The target is a DUF7768 domain-containing protein from Helicobacter.

Target sequence: MEEPKLICYVASPVKNILELENYTPKAWQRVMDMAESGCREVKERGYIPLSPVLLFAKVYCEEKQREEALKDGLALLAKCHCFYEVKSAYKSEGVAKEREVAIDLGLALLN

Starting nanobody, with each chain numbered sequentially: QVQLQESGGGLVQAGGSLRLSCAASGNSSALIIVGWYRQAPGKEREFVAAILGWLGTKYADSVKGRFTISRDNAKNTVYLQMNSLKPEDTAVYYCASMPVPYWGQGTQVTVSS

The two are predicted to dock like this:
């Protein structure tokens, strides 16, 4: 008998990296690498990682879907048990907003 | 495996127009996040335009208002419509899919004065 693992929302920067790195493929690779690294860290701690970056990148394909993506991301955050913020030198208003919502929802902050 | 094929380059006079195409094979989702880049002789490869999924489209300042990026999902093809071309637009143009970069071979655009 095994208890289900808790789900941890992994927040990581996207737009700030892309803007600073002039939208190069290397900038995109860095975005994905950070999300993947955060997910690996959370998995190593015994949680089920959920990254909106990895999940949404090729599913919400159009600018007109931006509001839908933001709304669905918050709905996913509300279904998680924990919140993990990938540490970086990049300031991210998106990650800061996600953290505020996680606190308001009472999620356990892993960092 | 994803393969990207650019086409539509050529020689055109200043003020003219060209439409570049980037067609993907092997994966229908390859062009959801896609960019155009260019490299002029003796210069670094530079960003031109991108479709960034729900983040929308972005253009380099030097092409804004003159170039338009678009996607035709039915044809699995991305276009770069280039209007009001200038000699300084002369370069090899590349498309790249992202986030895992697959690059095309490039297509030459030459704008004569």

All structures and binding effects here are computed, and only experiments could confirm them.

## Round 1: Ser29 and Leu52

So, the p.Ser29Glu and p.Leu52Ile variant versus the starting nanobody, our first baseline: it is predicted to bind more weakly. In the binder's CDR1 loop, Ser29 only grazes target Lys58, while Leu52 in CDR2 rests against target Tyr23 and Trp28. Isoleucine branches closer to the backbone and may fit those rings less well, but the variant has no reliable pose, and either mutation could be responsible.

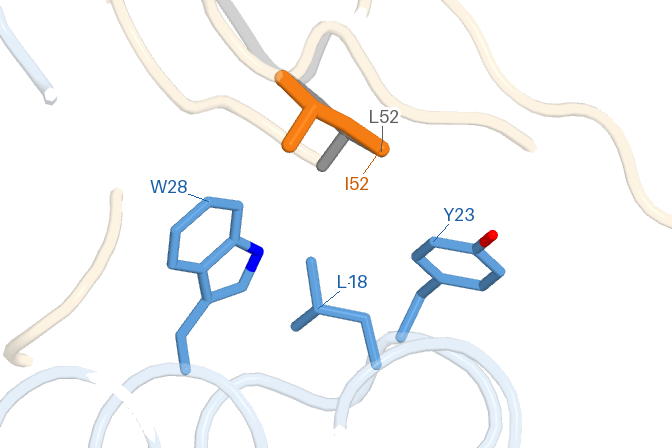
Binder p.Leu52Ile, old side chain gray and new orange, with target Leu18, Tyr23 and Trp28 in blue. In every panel, a dashed line is a polar contact in that particular model; some don't hold up in repeat predictions, and the text doesn't count them.

## Round 2: Ser29 and Leu52 again

Carrying p.Ser29Arg and p.Leu52Val, the modelled complex appears less stable than the baseline. Its geometry is uncertain, but arginine could repel target Lys58, and the shorter valine may struggle to reach the rings that leucine touches.

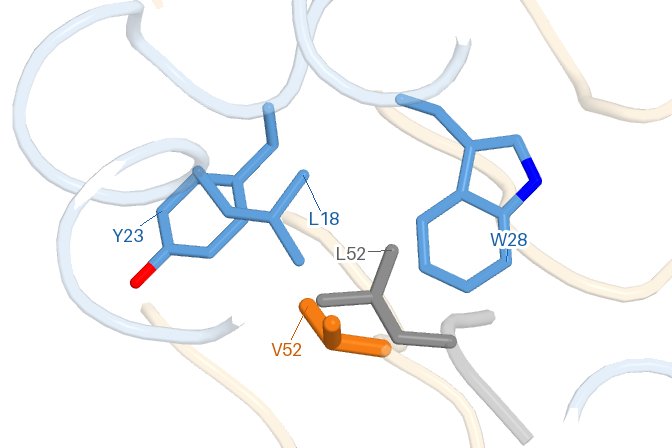
Binder p.Leu52Val with target Leu18, Tyr23 and Trp28.

## Round 3: Gly56 and Met98

My prediction is that p.Gly56Arg with p.Met98Tyr greatly weakens binding. Binder Gly56 in CDR2 brushes target Glu63, and Met98 in CDR3 lies against target Pro25 and Trp28. A rigid ring may not fit where flexible methionine does, though no dependable structure emerges and the two effects cannot be separated.

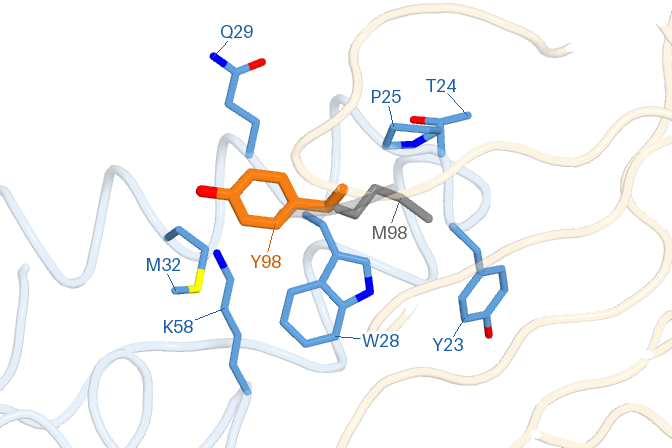
Binder p.Met98Tyr with target residues including Tyr23, Pro25 and Trp28.

## Round 4: Leu52 alone

Basically, p.Leu52Asp pushes predicted binding sharply downward. The variant cannot be placed with confidence. The likely problem is trading a greasy side chain for a charge that is costly to bury against target Tyr23 and Trp28.

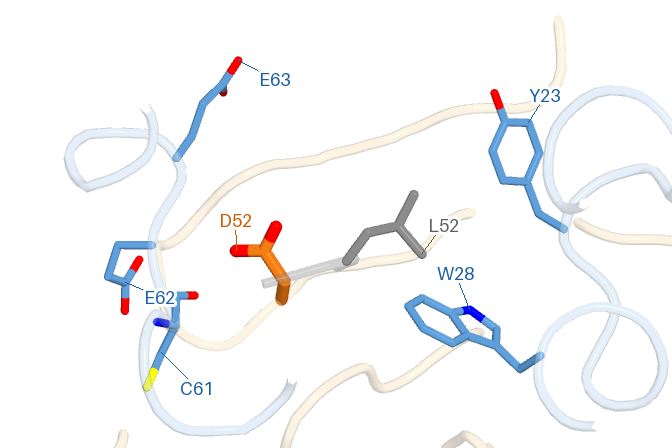
Binder p.Leu52Asp, laid onto the baseline pose, with target residues including Tyr23 and Trp28.

## Round 5: Ile32 and Met98

Next to the baseline, the p.Ile32Tyr and p.Met98Lys variant is expected to bind more weakly. Binder Ile32 in CDR1 sits against target Lys58 and Cys61, where tyrosine may be too bulky. Lysine at binder position 98 could bring an unwelcome charge to target Pro25 and Trp28. Without a trustworthy pose, both remain guesses.

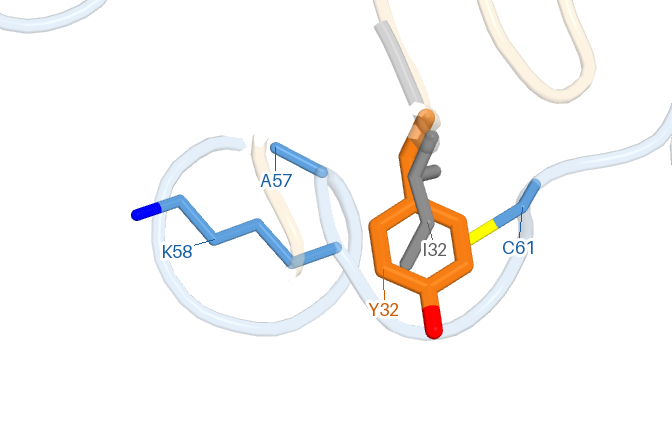
Binder p.Ile32Tyr with target Ala57, Lys58 and Cys61.

## Round 6: Trp54 and Gly56

With p.Trp54Glu and p.Gly56Arg, the computed complex looks far less stable than the baseline. Binder Trp54 in CDR2 forms a backbone hydrogen bond with target Tyr60 and nestles among target Tyr60, Arg66, Ala69 and Leu70. The new contacts are unresolved, but losing that broad aromatic surface plausibly contributes.

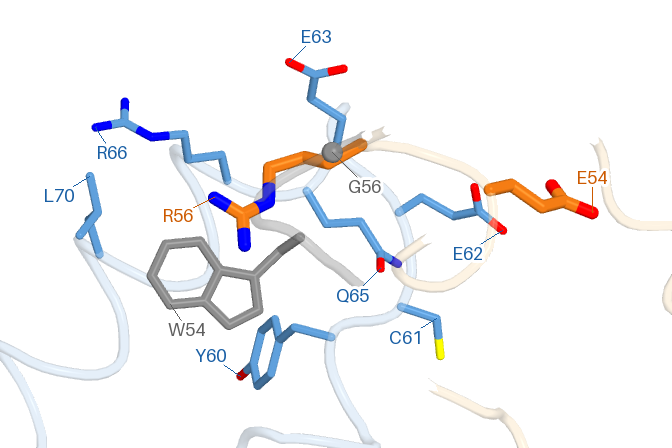
Binder p.Trp54Glu and p.Gly56Arg, laid onto the baseline pose, with target Tyr60, Glu63, Arg66 and neighbors.

## Round 7: Gly53

I expect p.Gly53Ile to weaken binding severely. Binder Gly53 in CDR2 skims the target from Tyr60 to Glu63. No convincing pose is found for the variant, and there may simply be too little room here for a side chain.

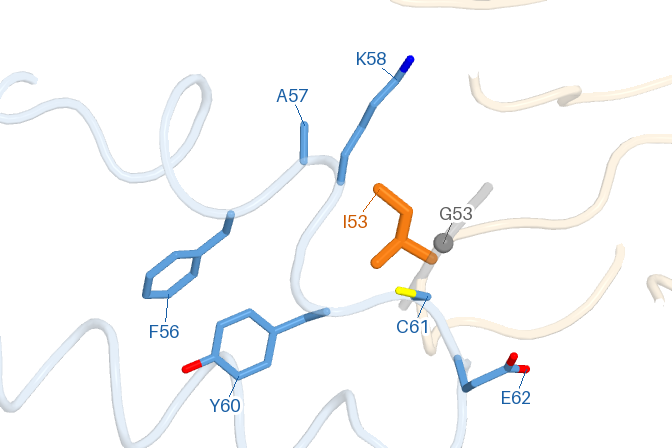
Binder p.Gly53Ile, laid onto the baseline pose, with target Ala57, Tyr60, Cys61 and neighbors.

## Round 8: Pro99

In short, p.Pro99Ile pushes predicted binding sharply upward, and this variant becomes the baseline. The CDR3 proline touches target Trp28 and Met32, whereas isoleucine leans on target Lys58, whose long hydrocarbon stem can suit a nonpolar partner.

In the binder's framework, Tyr37 gains packing against target Tyr23, and Asn73 gains a hydrogen bond to target Glu62. Binder Ile33, Leu52 and Pro101 lose their packing with target Ala57, Trp28 and Pro25, respectively. Removing proline's backbone constraint may let the whole nanobody settle differently.

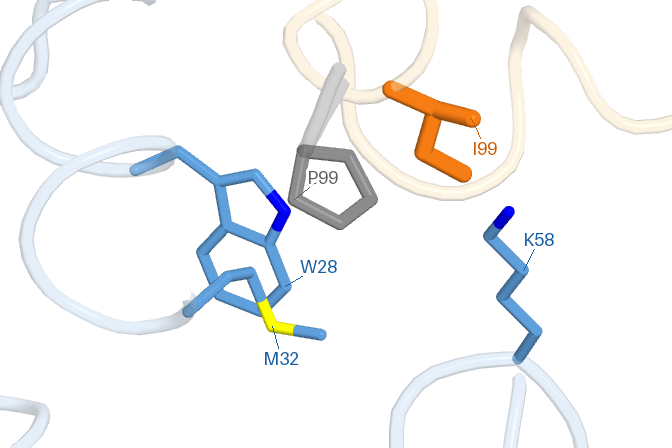
Binder p.Pro99Ile with target Trp28, Met32 and Lys58.

## Round 9: Trp54 and Thr57

So, p.Trp54Tyr with p.Thr57Arg versus the baseline: the variant is predicted to bind tighter, and both mutations carry forward. Binder Tyr54 keeps tryptophan's backbone hydrogen bond to target Tyr60 and its packing with target Tyr60, Arg66 and Ala69. Where binder Thr57 hardly reaches target Glu63, arginine forms a salt bridge. That charge pairing is a plausible source of the gain, though neither mutation is tested alone.

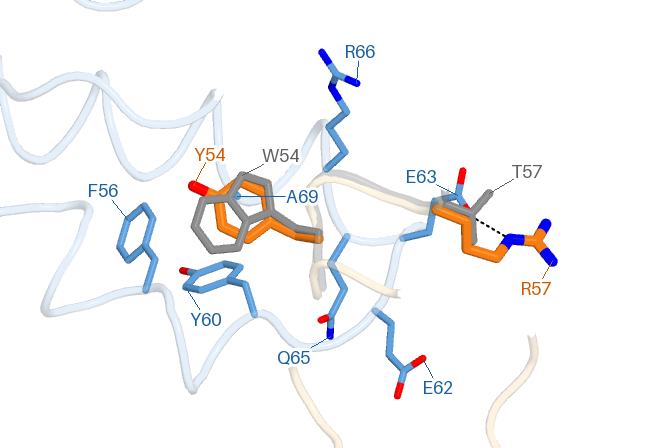
Binder p.Trp54Tyr and p.Thr57Arg with target residues including Tyr60, Glu63, Arg66 and Ala69.

## Round 10: Gly56 and Pro101

Carrying p.Gly56Arg and p.Pro101Gly, the modelled complex appears more stable than the baseline, so both stay. Binder Arg56 replaces glycine's faint contact with target Glu63 by packing against target Arg66, despite their like charges. In CDR3, Pro101 has no steady contact by now, and glycine just brushes target Pro25.

Binder Gly53 also gains a backbone hydrogen bond with target Glu63. The added contacts may outweigh the repulsion, which suggests that the partners of p.Gly56Arg drive the losses in rounds 3 and 6, although the baseline differs.

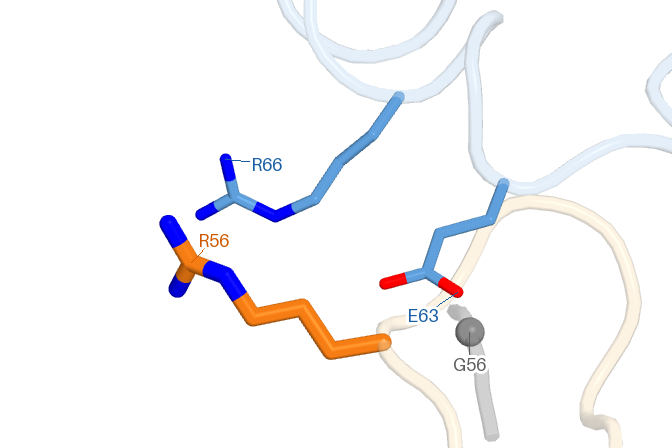
Binder p.Gly56Arg with target Glu63 and Arg66.

## Round 11: Gly53 and Arg56

My prediction is that p.Gly53Ser with p.Arg56His weakens binding. Binder Ser53 gives up the backbone bond with target Glu63 for hydrogen bonds to the backbone of target Ala57 and Tyr60. Binder His56 still lies against target Arg66, avoids the like-charge pairing, and hydrogen bonds to it and to target Glu63. Binder Met98 loses contact with target Thr24. These trades look reasonable and do not clearly explain the drop, though position 53 may need glycine.

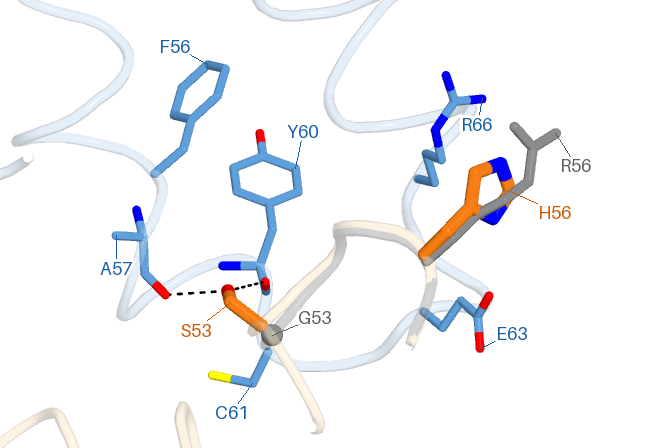
Binder p.Gly53Ser and p.Arg56His with target residues including Ala57, Tyr60, Glu63 and Arg66.

## Round 12: Leu55 and Lys58

Basically, p.Leu55Ser with p.Lys58His sends computed binding steeply downward. In the binder's CDR2, Leu55 lightly touches target Val14 and Glu63, and the binder's own Lys58 lies along target Tyr23. The variant's placement is unclear, but it may lose that packing or distort the loop.

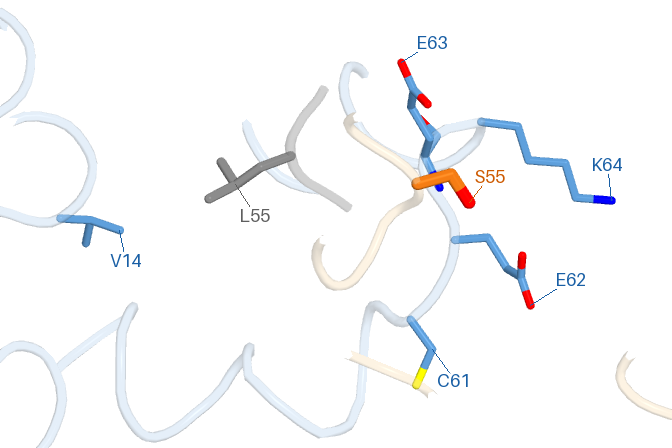
Binder p.Leu55Ser, laid onto the baseline pose, with target Val14, Glu63 and neighbors.

## Round 13: Ser28

The p.Ser28Pro variant and the baseline are predicted to bind about equally, and the mutation is not kept. Neither residue at this CDR1 position makes lasting contact with the target. Binder Met98 again lets go of target Thr24, apparently at little cost.

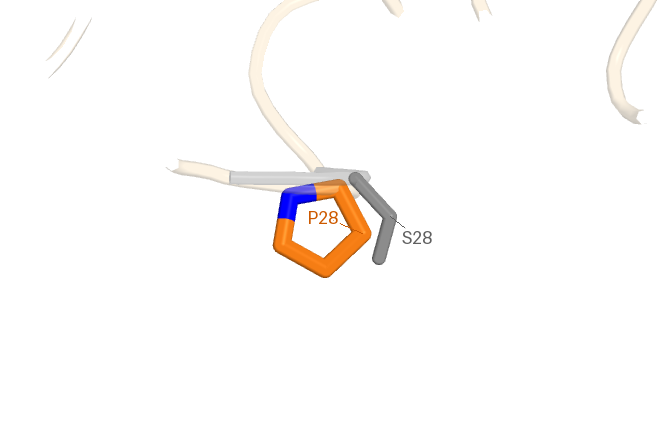
Binder p.Ser28Pro, with no target residue close enough to draw.

## Round 14: Leu55 and Gly101

With p.Leu55Gly and p.Gly101Leu, the modelled complex looks much less stable than the baseline. Both binder positions previously only graze the target. Now Gly55 forms a backbone hydrogen bond with target Tyr60, and Leu101 presses on target Pro25 and Lys26.

Other contacts appear too, but binder Gly53 loses its bond with target Glu63, and binder Tyr37 shifts its packing from target Tyr23 and Thr24 to Pro25. The new contacts may come at the expense of a better overall fit.

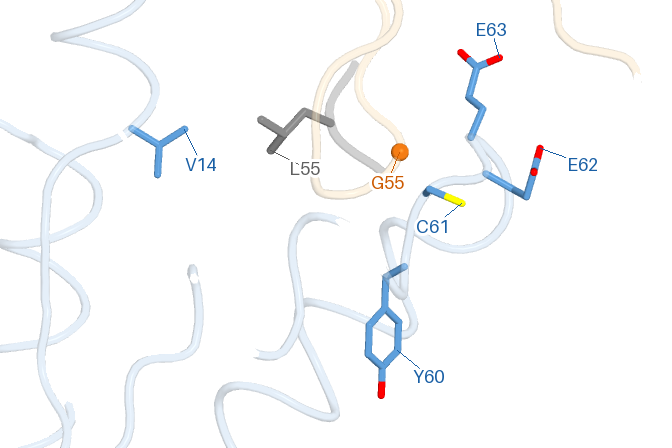
Binder p.Leu55Gly with target residues including Val14, Tyr60 and Glu63.

## Round 15: Ala96

I expect p.Ala96Ile to weaken binding. In CDR3, isoleucine turns alanine's light touch on target Pro25 into full packing. Yet binder Tyr37 again moves from target Tyr23 and Thr24 to Pro25, and binder Tyr54 loses contact with target Phe56. Extra bulk here may nudge the nanobody out of position.

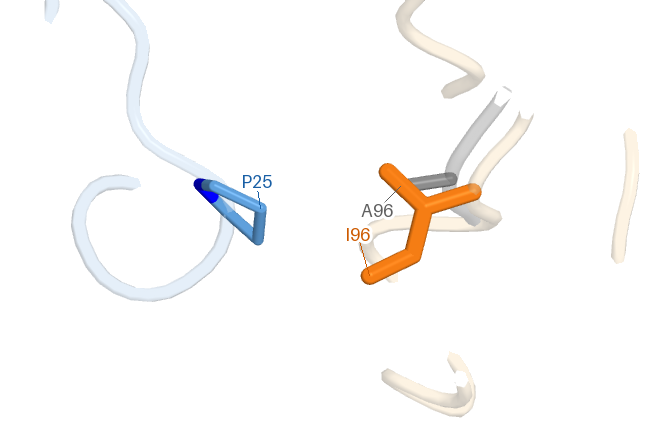
Binder p.Ala96Ile with target Pro25.

## Round 16: Ile99

Put simply, p.Ile99Tyr drives predicted binding far downward. Both side chains rest on target Lys58. Binder Met98 loses target Thr24, but that also happens in the neutral round 13, so the contacts do not explain this result.

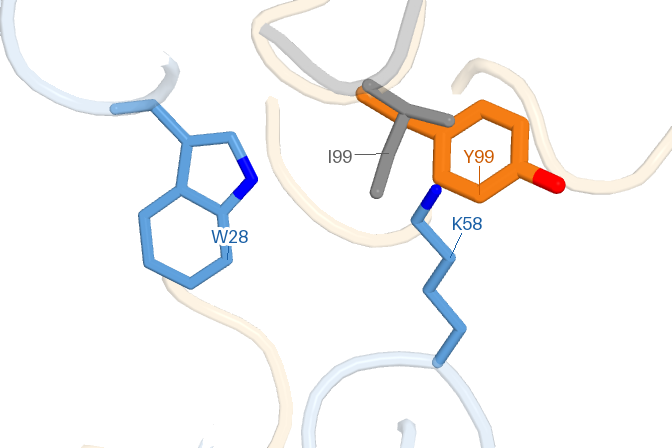
Binder p.Ile99Tyr with target Trp28 and Lys58.

## What this target wants

The best design comes from round 10 and carries p.Trp54Tyr, p.Gly56Arg, p.Thr57Arg, p.Pro99Ile and p.Pro101Gly. It is predicted to bind far better than the start, with a confidently modelled interface.

Final nanobody: QVQLQESGGGLVQAGGSLRLSCAASGNSSALIIVGWYRQAPGKEREFVAAILGYLRRKYADSVKGRFTISRDNAKNTVYLQMNSLKPEDTAVYYCASMIVGYWGQGTQVTVSS

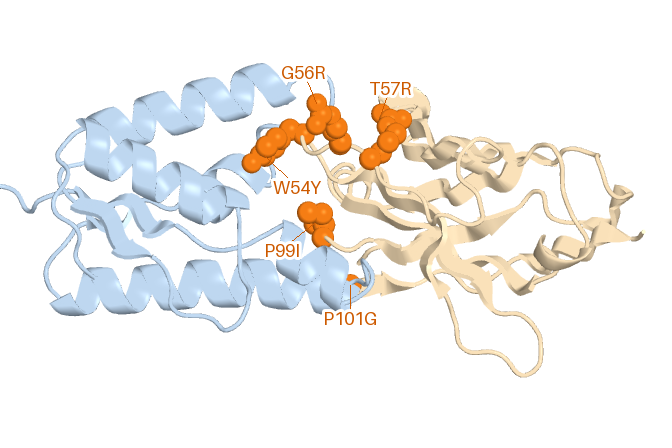
The final complex, target pale blue and binder pale orange, with side chains that differ from the start as orange spheres.

The predictions favor nonpolar packing over the target's Tyr23, Pro25 and Trp28 patch, supplied by binder Ile33, Tyr37, Phe47, Leu52, Lys58, Met98 and Trp103. Binder Ile32 and Ile99 cover target Lys58, and isoleucine at 99 is the only gain traced to a single mutation.

Along the target's Tyr60 to Arg66 stretch, they favor binder glycine at 53, an aromatic ring at 54, and arginines at 56 and 57, though each arginine arrives with another mutation. The target's acids get polar partners: binder Arg57 for Glu63, and binder Arg71 and Asn73 for Glu62.

On the binder, the predictions argue against aspartate at 52, bulk at 53 or 96, and tyrosine at 99. Paired mutations also caution against acid at 54, leucine at 101, and replacing Leu52, Leu55 or Met98. Extra contacts alone are a poor guide, since several variants gain them and are still predicted to bind more weakly.